The target is a Mce-associated membrane protein from Mycobacteriaceae.

Target sequence: MTIDSIDDTELVEVTADPETRSRKPWRWVAVVASAAAIGGGVFGFHEYSSVADELAALRRAESDRDAAAKLAKDYALKSLTYSFEDPDAFFRSVEGGVSQALKDKYVNATDILKGVMLQAQVTSTGEVLATDAVVQPGQVYQVVVSAAQTTRNLQNPKPRVSLILLQITVNKVGDGWQVSDIGPKTGR

Starting binder: MEEEEEEELFQELLEYLEEIAKKDEDFSIYYMMVQNLALNGYIDPKLFLKFFKEFEKLMEKYEEEKE

A model of the two together, with the target as the first chain:
Amino acid sequence: MTIDSIDDTELVEVTADPETRSRKPWRWVAVVASAAAIGGGVFGFHEYSSVADELAALRRAESDRDAAAKLAKDYALKSLTYSFEDPDAFFRSVEGGVSQALKDKYVNATDILKGVMLQAQVTSTGEVLATDAVVQPGQVYQVVVSAAQTTRNLQNPKPRVSLILLQITVNKVGDGWQVSDIGPKTGR
Amino acid sequence: MEEEEEEELFQELLEYLEEIAKKDEDFSIYYMMVQNLALNGYIDPKLFLKFFKEFEKLMEKYEEEKE
Repeated sequence: MTIDSIDDTELVEVTADPETRSRKPWRWVAVVASAAAIGGGVFGFHEYSSVADELAALRRAESDRDAAAKLAKDYALKSLTYSFEDPDAFFRSVEGGVSQALKDKYVNATDILKGVMLQAQVTSTGEVLATDAVVQPGQVYQVVVSAAQTTRNLQNPKPRVSLILLQITVNKVGDGWQVSDIGPKTGR
Repeated sequence: MEEEEEEELFQELLEYLEEIAKKDEDFSIYYMMVQNLALNGYIDPKLFLKFFKEFEKLMEKYEEEKE
């Protein structure tokens, strides 16, 4: 027994556990509350300055989100507006105010899409029903646009209405706004 | 019965287009307009397949340039 745990029993550390001081919990609570009050005061001063900066950033983000949603709505209407009678008006419209990558996508598609419009003799108009803009890192906004597309052609002048979901990427570049991408969400 | 066959063909084309659009983001804007015209019946399915084959040839040429 001598090599036993007298040293382990000297683990008075175990029996001197500070948690056993809970016999006087209100004194311990007062000590903790005092430390929390001091830390809270210092933390509150820094948080006030930090909260003011954060609030200003949130207000700028809200204003930018609304601007992005409006731009995406306007661009969705352009993308849904075309006529076989003047196909070039469509391409001029969708190529304005866009990133070079998006412009290149439309330039590459021009001959094929113009040919389709002319052969189908189709006209299209759109009406935006709803937008939902979500901010992304780097002053980028993803905007989901719900729209009604109305189409007809010379052989079938009775209009057809399709519900369309679009996803439009908008970003702020300097003082300007730019559409950088558009694509379908499956709308059936 | 002929109406049902055309609807089935359109459904098969729709599924095929969705698979292609998932694989290549550059294709999505082409399919956005052309698919909608096909779904509204302004392009018959055979003509639509012809246009799609022309797209594939264009994209093969584009990929060769990227190599």

Every structure and binding outcome here is computed; none has been measured.

The first variant combines Met32Leu, Ile43Trp and Phe51Asn, leaving a predicted binder much weaker than the starting design, which remains our reference. In that design, Met32 on the binder's second helix lies against the target's Leu166, Ile182, Gly183 and Pro184, while Ile43 in the following loop and Phe51 on the third helix both cover target Val116. The variant cannot be placed reliably. A polar asparagine seems a poor partner for valine, but any of these changes could be responsible.

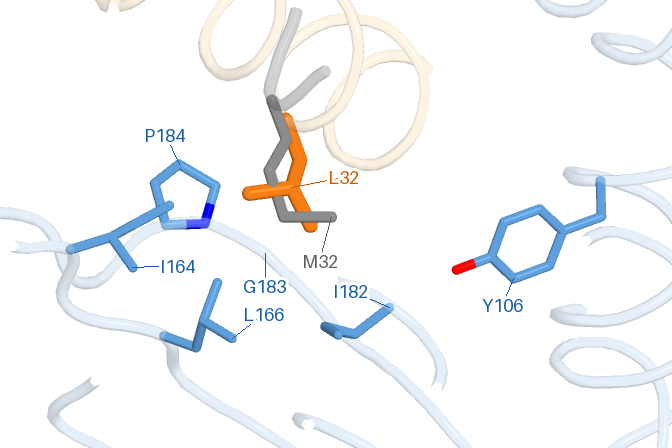
Met32Leu near the target's Leu166, Ile182, Gly183 and Pro184, with the old side chain gray, the new one orange and target residues blue. Here and below, any dashes link polar atoms that lie close in one sampled model; the discussion ignores those that don't recur across predictions.

Binding after Leu37Phe, Leu39Val, Leu47Phe and Leu58Ala is predicted to fall sharply, so we keep the reference. Binder Leu37 normally rests on target Val122, Leu47 and Leu58 only graze the target, and Leu39 has no lasting contact. With no trustworthy model of the new complex, crowding by the larger ring at 37 is just one possibility.

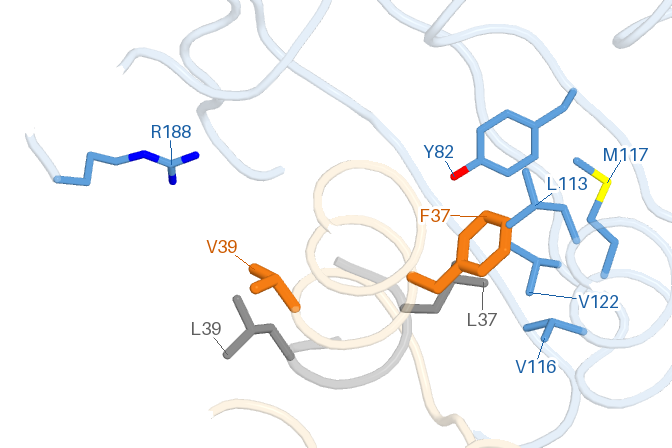
Leu37Phe and Leu39Val, with target residues including Val116, Met117 and Val122.

Tyr30Ile, set against the reference, is predicted to bind more strongly and takes its place. On the second helix, the tyrosine touches target Ala109, whereas isoleucine reaches both Ala109 and Ile112. A compact, branched hydrocarbon probably fits this nonpolar patch better. Nearby, binder Ile29 also picks up Ala109, and Ser28 gains a hydrogen bond to target Lys105.

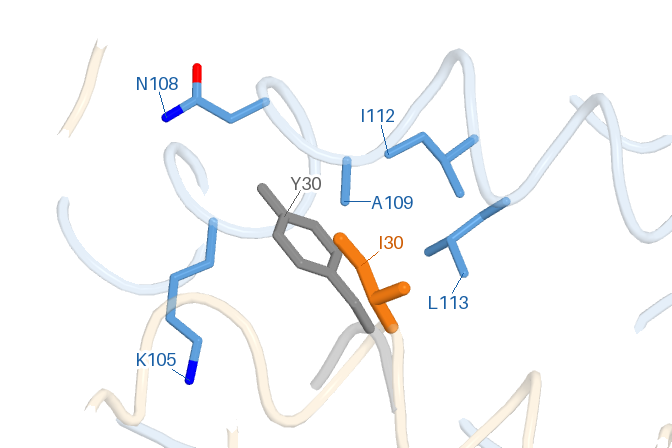
Tyr30Ile beside the target's Ala109 and Ile112.

With Ile29Pro, Met32Leu and Met33Glu, the modelled interaction suffers badly, and the reference stands. There, Ile29 leans on the target's Lys105, Tyr106 and Ala109, and Met33 sits among its Tyr82, Phe90, Leu113 and Met117. No dependable bound structure emerges. Proline could disrupt the helix, and glutamate would put a charge into an oily pocket, though neither effect is separated from the change at 32.

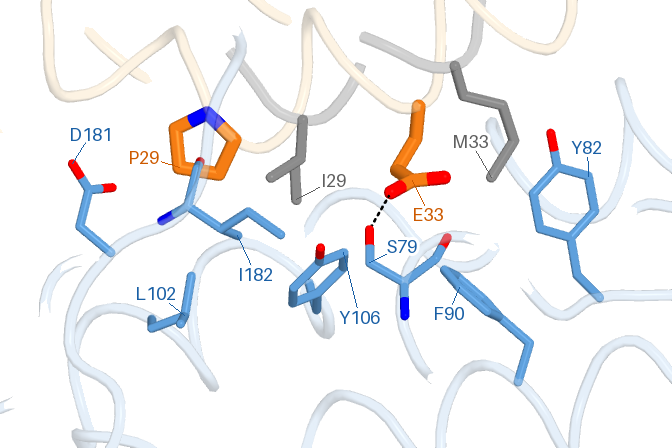
Ile29Pro and Met33Glu, with target residues including Tyr82, Phe90 and Tyr106.

Lys61Leu leaves us with about as good a binder, by prediction, and is not adopted. Neither side chain at this third-helix position keeps contact with the target. Elsewhere, binder Val34 gains target Val116 while binder Leu47 loses target Gln119, with no apparent net effect.

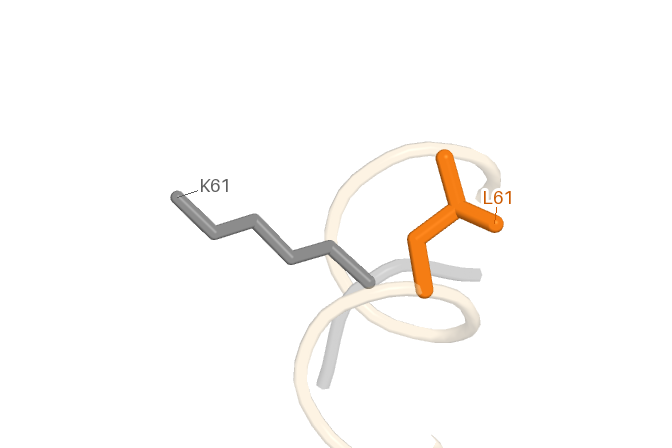
Lys61Leu, with the old binder laid onto the new pose and no target residue close enough to draw.

After Tyr31Trp, Asn36Gly and Glu54Val, computed binding is essentially unchanged, and so is our reference. Glycine gives up the hydrogen bond from Asn36 to target Gln149, and tryptophan loses the tyrosine's faint contact with target Pro184. Meanwhile, Val54 settles against target Ile112, and binder Ile29 reaches target Ile182. These gains and losses may cancel.

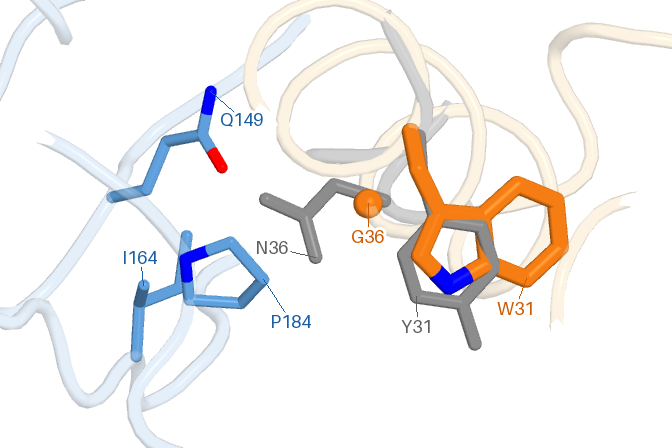
Asn36Gly and Tyr31Trp near the target's Gln149, Ile164 and Pro184.

Next come Glu25Phe, Ile30Asn and Ile43Leu, together predicted to be far weaker than the reference, and we discard them. Binder Glu25 ordinarily makes a backbone hydrogen bond to target Lys105, and Ile43 just brushes target Val116. The variant has no reliable placement. Putting polar asparagine where Ile30 meets the target's Ala109 and Ile112 is a plausible cause, but it is not tested alone.

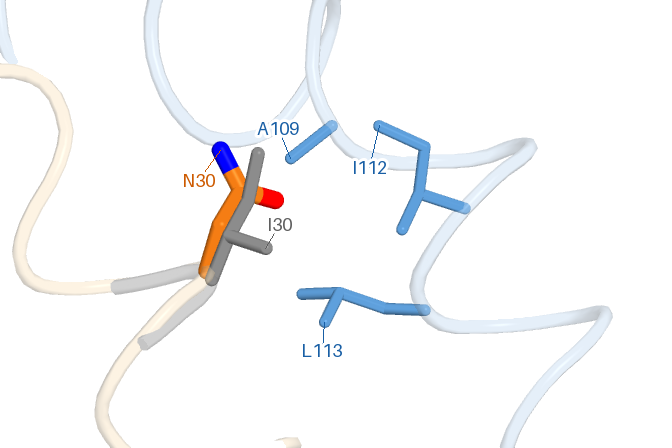
Ile30Asn by the target's Ala109, Ile112 and Leu113.

With Glu25Leu, the predicted interaction is largely unaffected, so the reference stays. Glutamate at this second-helix position sits near another negative charge, target Asp181. Leucine removes that repulsion, but it loses the backbone bond to target Lys105, and binder Ser28 loses its bond to that lysine too. Among other small packing shifts, the relief may be offset by those losses.

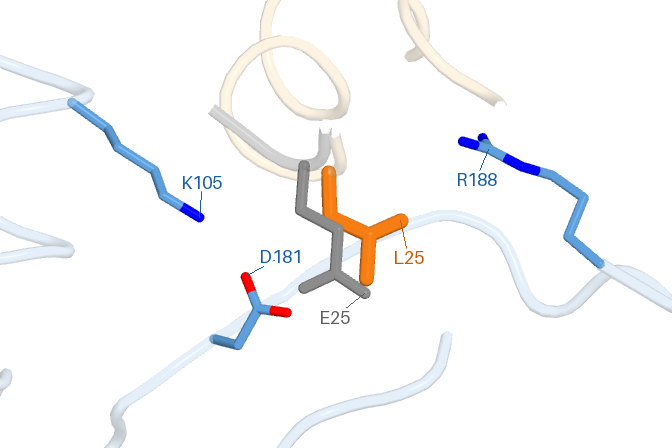
Glu25Leu near the target's Lys105, Asp181 and Arg188.

Tyr62Phe gives a binder expected to be about equally good, and we leave it behind. This third-helix tyrosine has no persistent target contact, and without its hydroxyl the ring only skims target Asn108, apparently too little to matter.

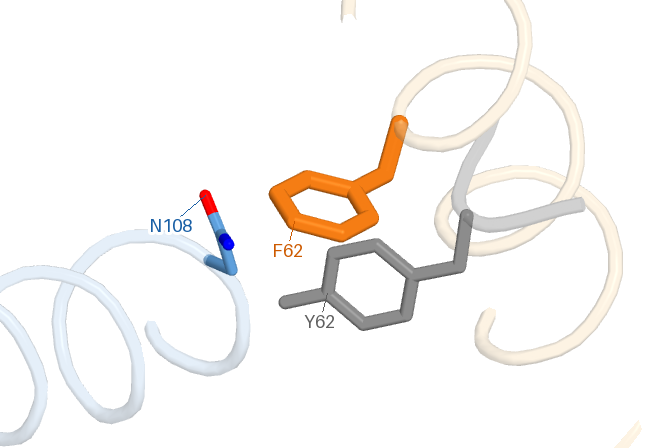
Tyr62Phe and the target's Asn108.

Binding after Glu25Ser is predicted to improve, making this the new reference. Like leucine, serine removes the negative charge near target Asp181. However, it keeps the backbone bond to target Lys105 and adds one through its hydroxyl, although binder Ser28 again lets go of that lysine. The comparison suggests that removing the charge helps when hydrogen bonding at position 25 is preserved.

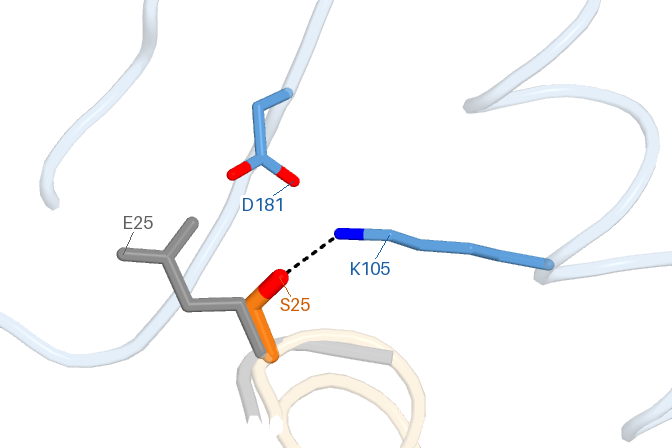
Glu25Ser beside the target's Lys105 and Asp181.

Leu9Ile, Asn36Ser, Ile43Leu and Leu47Gln together are computed to be stronger than the reference, and all four carry forward. Asn36, by now bonded to target Ser162, gives way to a serine that bonds to target Gln149. In the loop, Leu43 trades a glancing contact with target Val116 for packing against Ala120, while binder Leu37 takes up Val116. Gln47 retains contact with target Gln119, residue 9 stays off the interface, and binder Leu58 loses target Ile112. No single change can take the credit, but Ile43Leu is evidently tolerable in this setting.

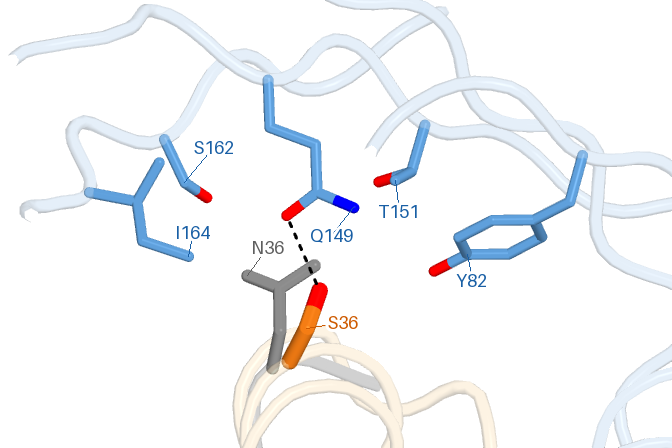
Asn36Ser among target residues including Gln149, Thr151 and Ser162.

With Met1Pro, Ser25Asn and Leu58Phe, the modelled interaction benefits, and this variant becomes the reference. Asn25 keeps the backbone bond to target Lys105 and turns its side-chain bond toward target Asp181, a natural partner for an amide. Phe58 rests on target Asn108, which leucine only grazed, and residue 1 makes no stable contact. Binder Ser28 regains Lys105, while Asp26 loses its salt bridge to that lysine and Met32 loses target Ile182. Either new interface side chain might explain the gain.

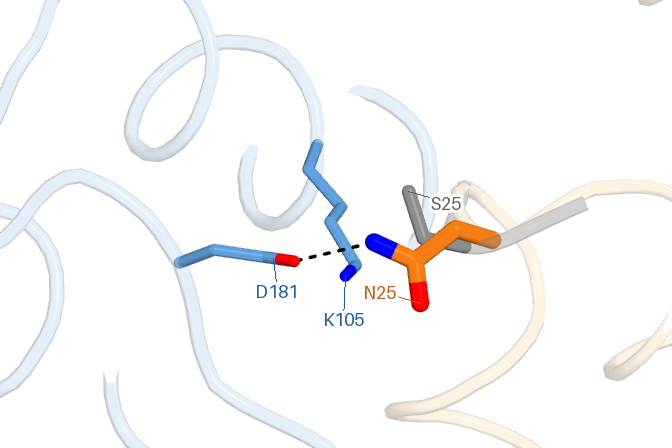
Ser25Asn beside the target's Lys105 and Asp181.

Lys22Glu leaves predicted binding about where it was, and is not kept. Neither residue at this first-helix position engages the target, which probably explains why reversing the charge matters so little. Binder Asn40 stops packing against target Arg160, without evident cost.

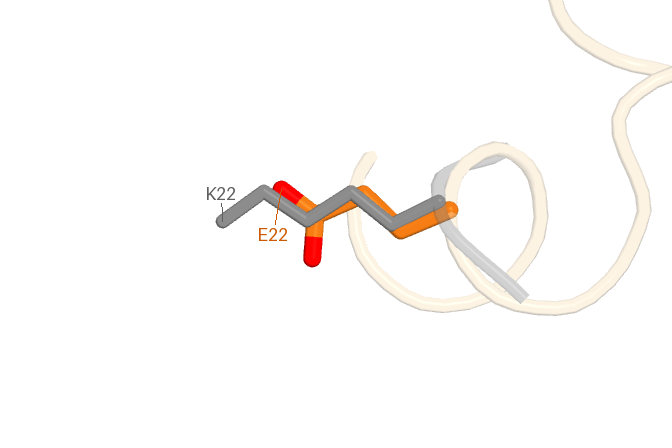
Lys22Glu, with no target residue near enough to show.

Binding after Leu39Val alone is computed to be much the same, so the reference holds. Although on the second helix, neither side chain maintains a target contact. This suggests that the earlier drop involving Leu39Val came from its companion changes, though the surrounding sequence now differs.

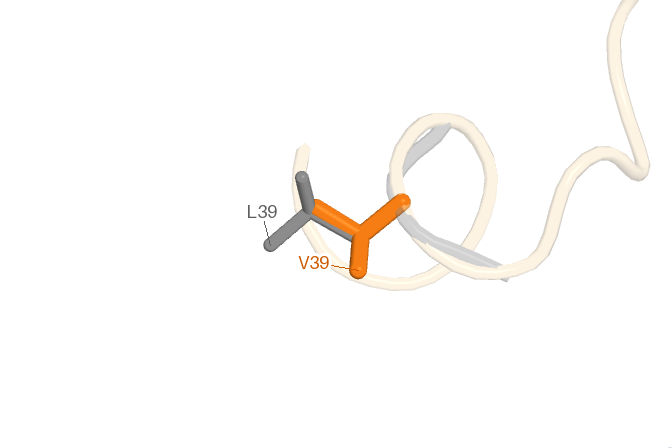
Leu39Val, with no target residue within drawing distance.

Phe10Met, Asn25Ser and Pro45Tyr, compared with the reference, give stronger predicted binding, and we adopt all three. Ser25 gives up the asparagine's bond to target Asp181 and holds target Lys105 by its side chain instead of its backbone. Binder Asp26 recovers its salt bridge to Lys105, while Ser28 loses its bonds to the target's Lys105 and Ile182. Binder Met32 regains Ile182 but loses Leu166. Positions 10 and 45 stay clear of the target, so any effect of theirs is presumably indirect, and we cannot conclude that serine beats asparagine.

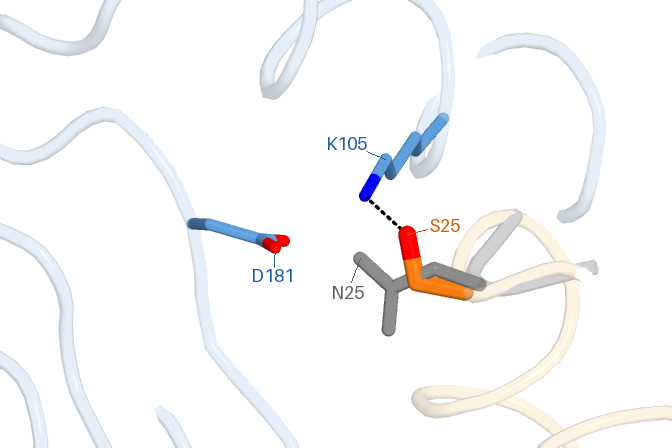
Asn25Ser near the target's Lys105 and Asp181.

With Leu49Ile, Glu64Ala and Lys66Gln, the predicted interaction is essentially unaffected, and we retain the reference. All three sit on the third helix without sustained target contact, before or after.

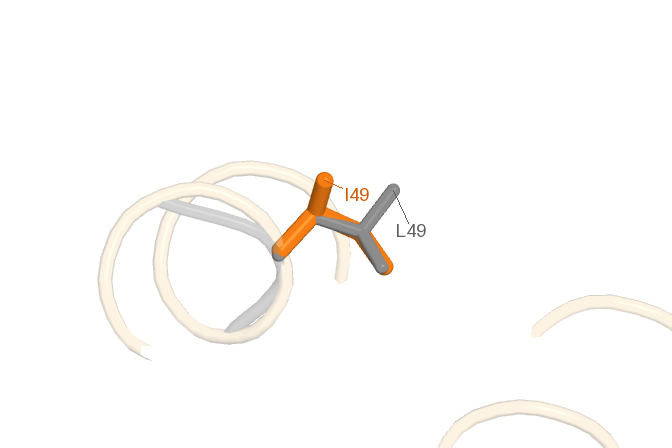
Leu49Ile, with no target residue close enough to appear.

The best design overall is therefore the variant that brings in Phe10Met, Asn25Ser and Pro45Tyr. It has a confidently modelled interface and is predicted to bind far better than the starting design.

Final binder: PEEEEEEEIMQELLEYLEEIAKKDSDFSIIYMMVQSLALNGYLDYKQFLKFFKEFEKFMEKYEEEKE

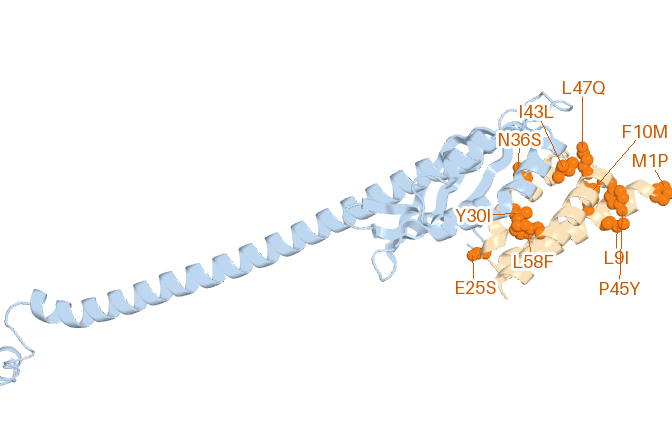
The whole final complex, with the target pale blue, the binder pale orange and side chains that differ from the start as orange spheres.

So what does this target want? The predictions favor a hydrophobic face on the binder's second helix: Ile29 against target Tyr106, branched Ile30 against Ala109 and Ile112, flexible Met32 across Ile182 to Pro184, Met33 in the pocket around Tyr82 and Phe90, and Leu37 on Val116, Ala120 and Val122. Binder Leu43, Phe51, Phe55 and Phe58 extend that cover along the target's helical surface from Asn108 to Ala120.

Around this, the models favor polar partners. A small, neutral hydrogen-bonding residue at binder position 25 and an acidic Asp26 meet target Lys105. Binder Ser36 bonds to target Gln149, the backbone of Asn40 to Arg160, and Gln47 to the backbone of Gln119. Binder Tyr42, never varied, both packs and hydrogen-bonds at the target's Thr151 and Arg152.

The predictions argue against glutamate at 25, near target Asp181. More tentatively, since these changes only come in groups, they discourage proline at 29, polar or charged residues at 30, 33 and 51, leucine at 32, and bulky rings at 37 and 43. Single changes away from the interface, at 22, 39 and 61, make little predicted difference.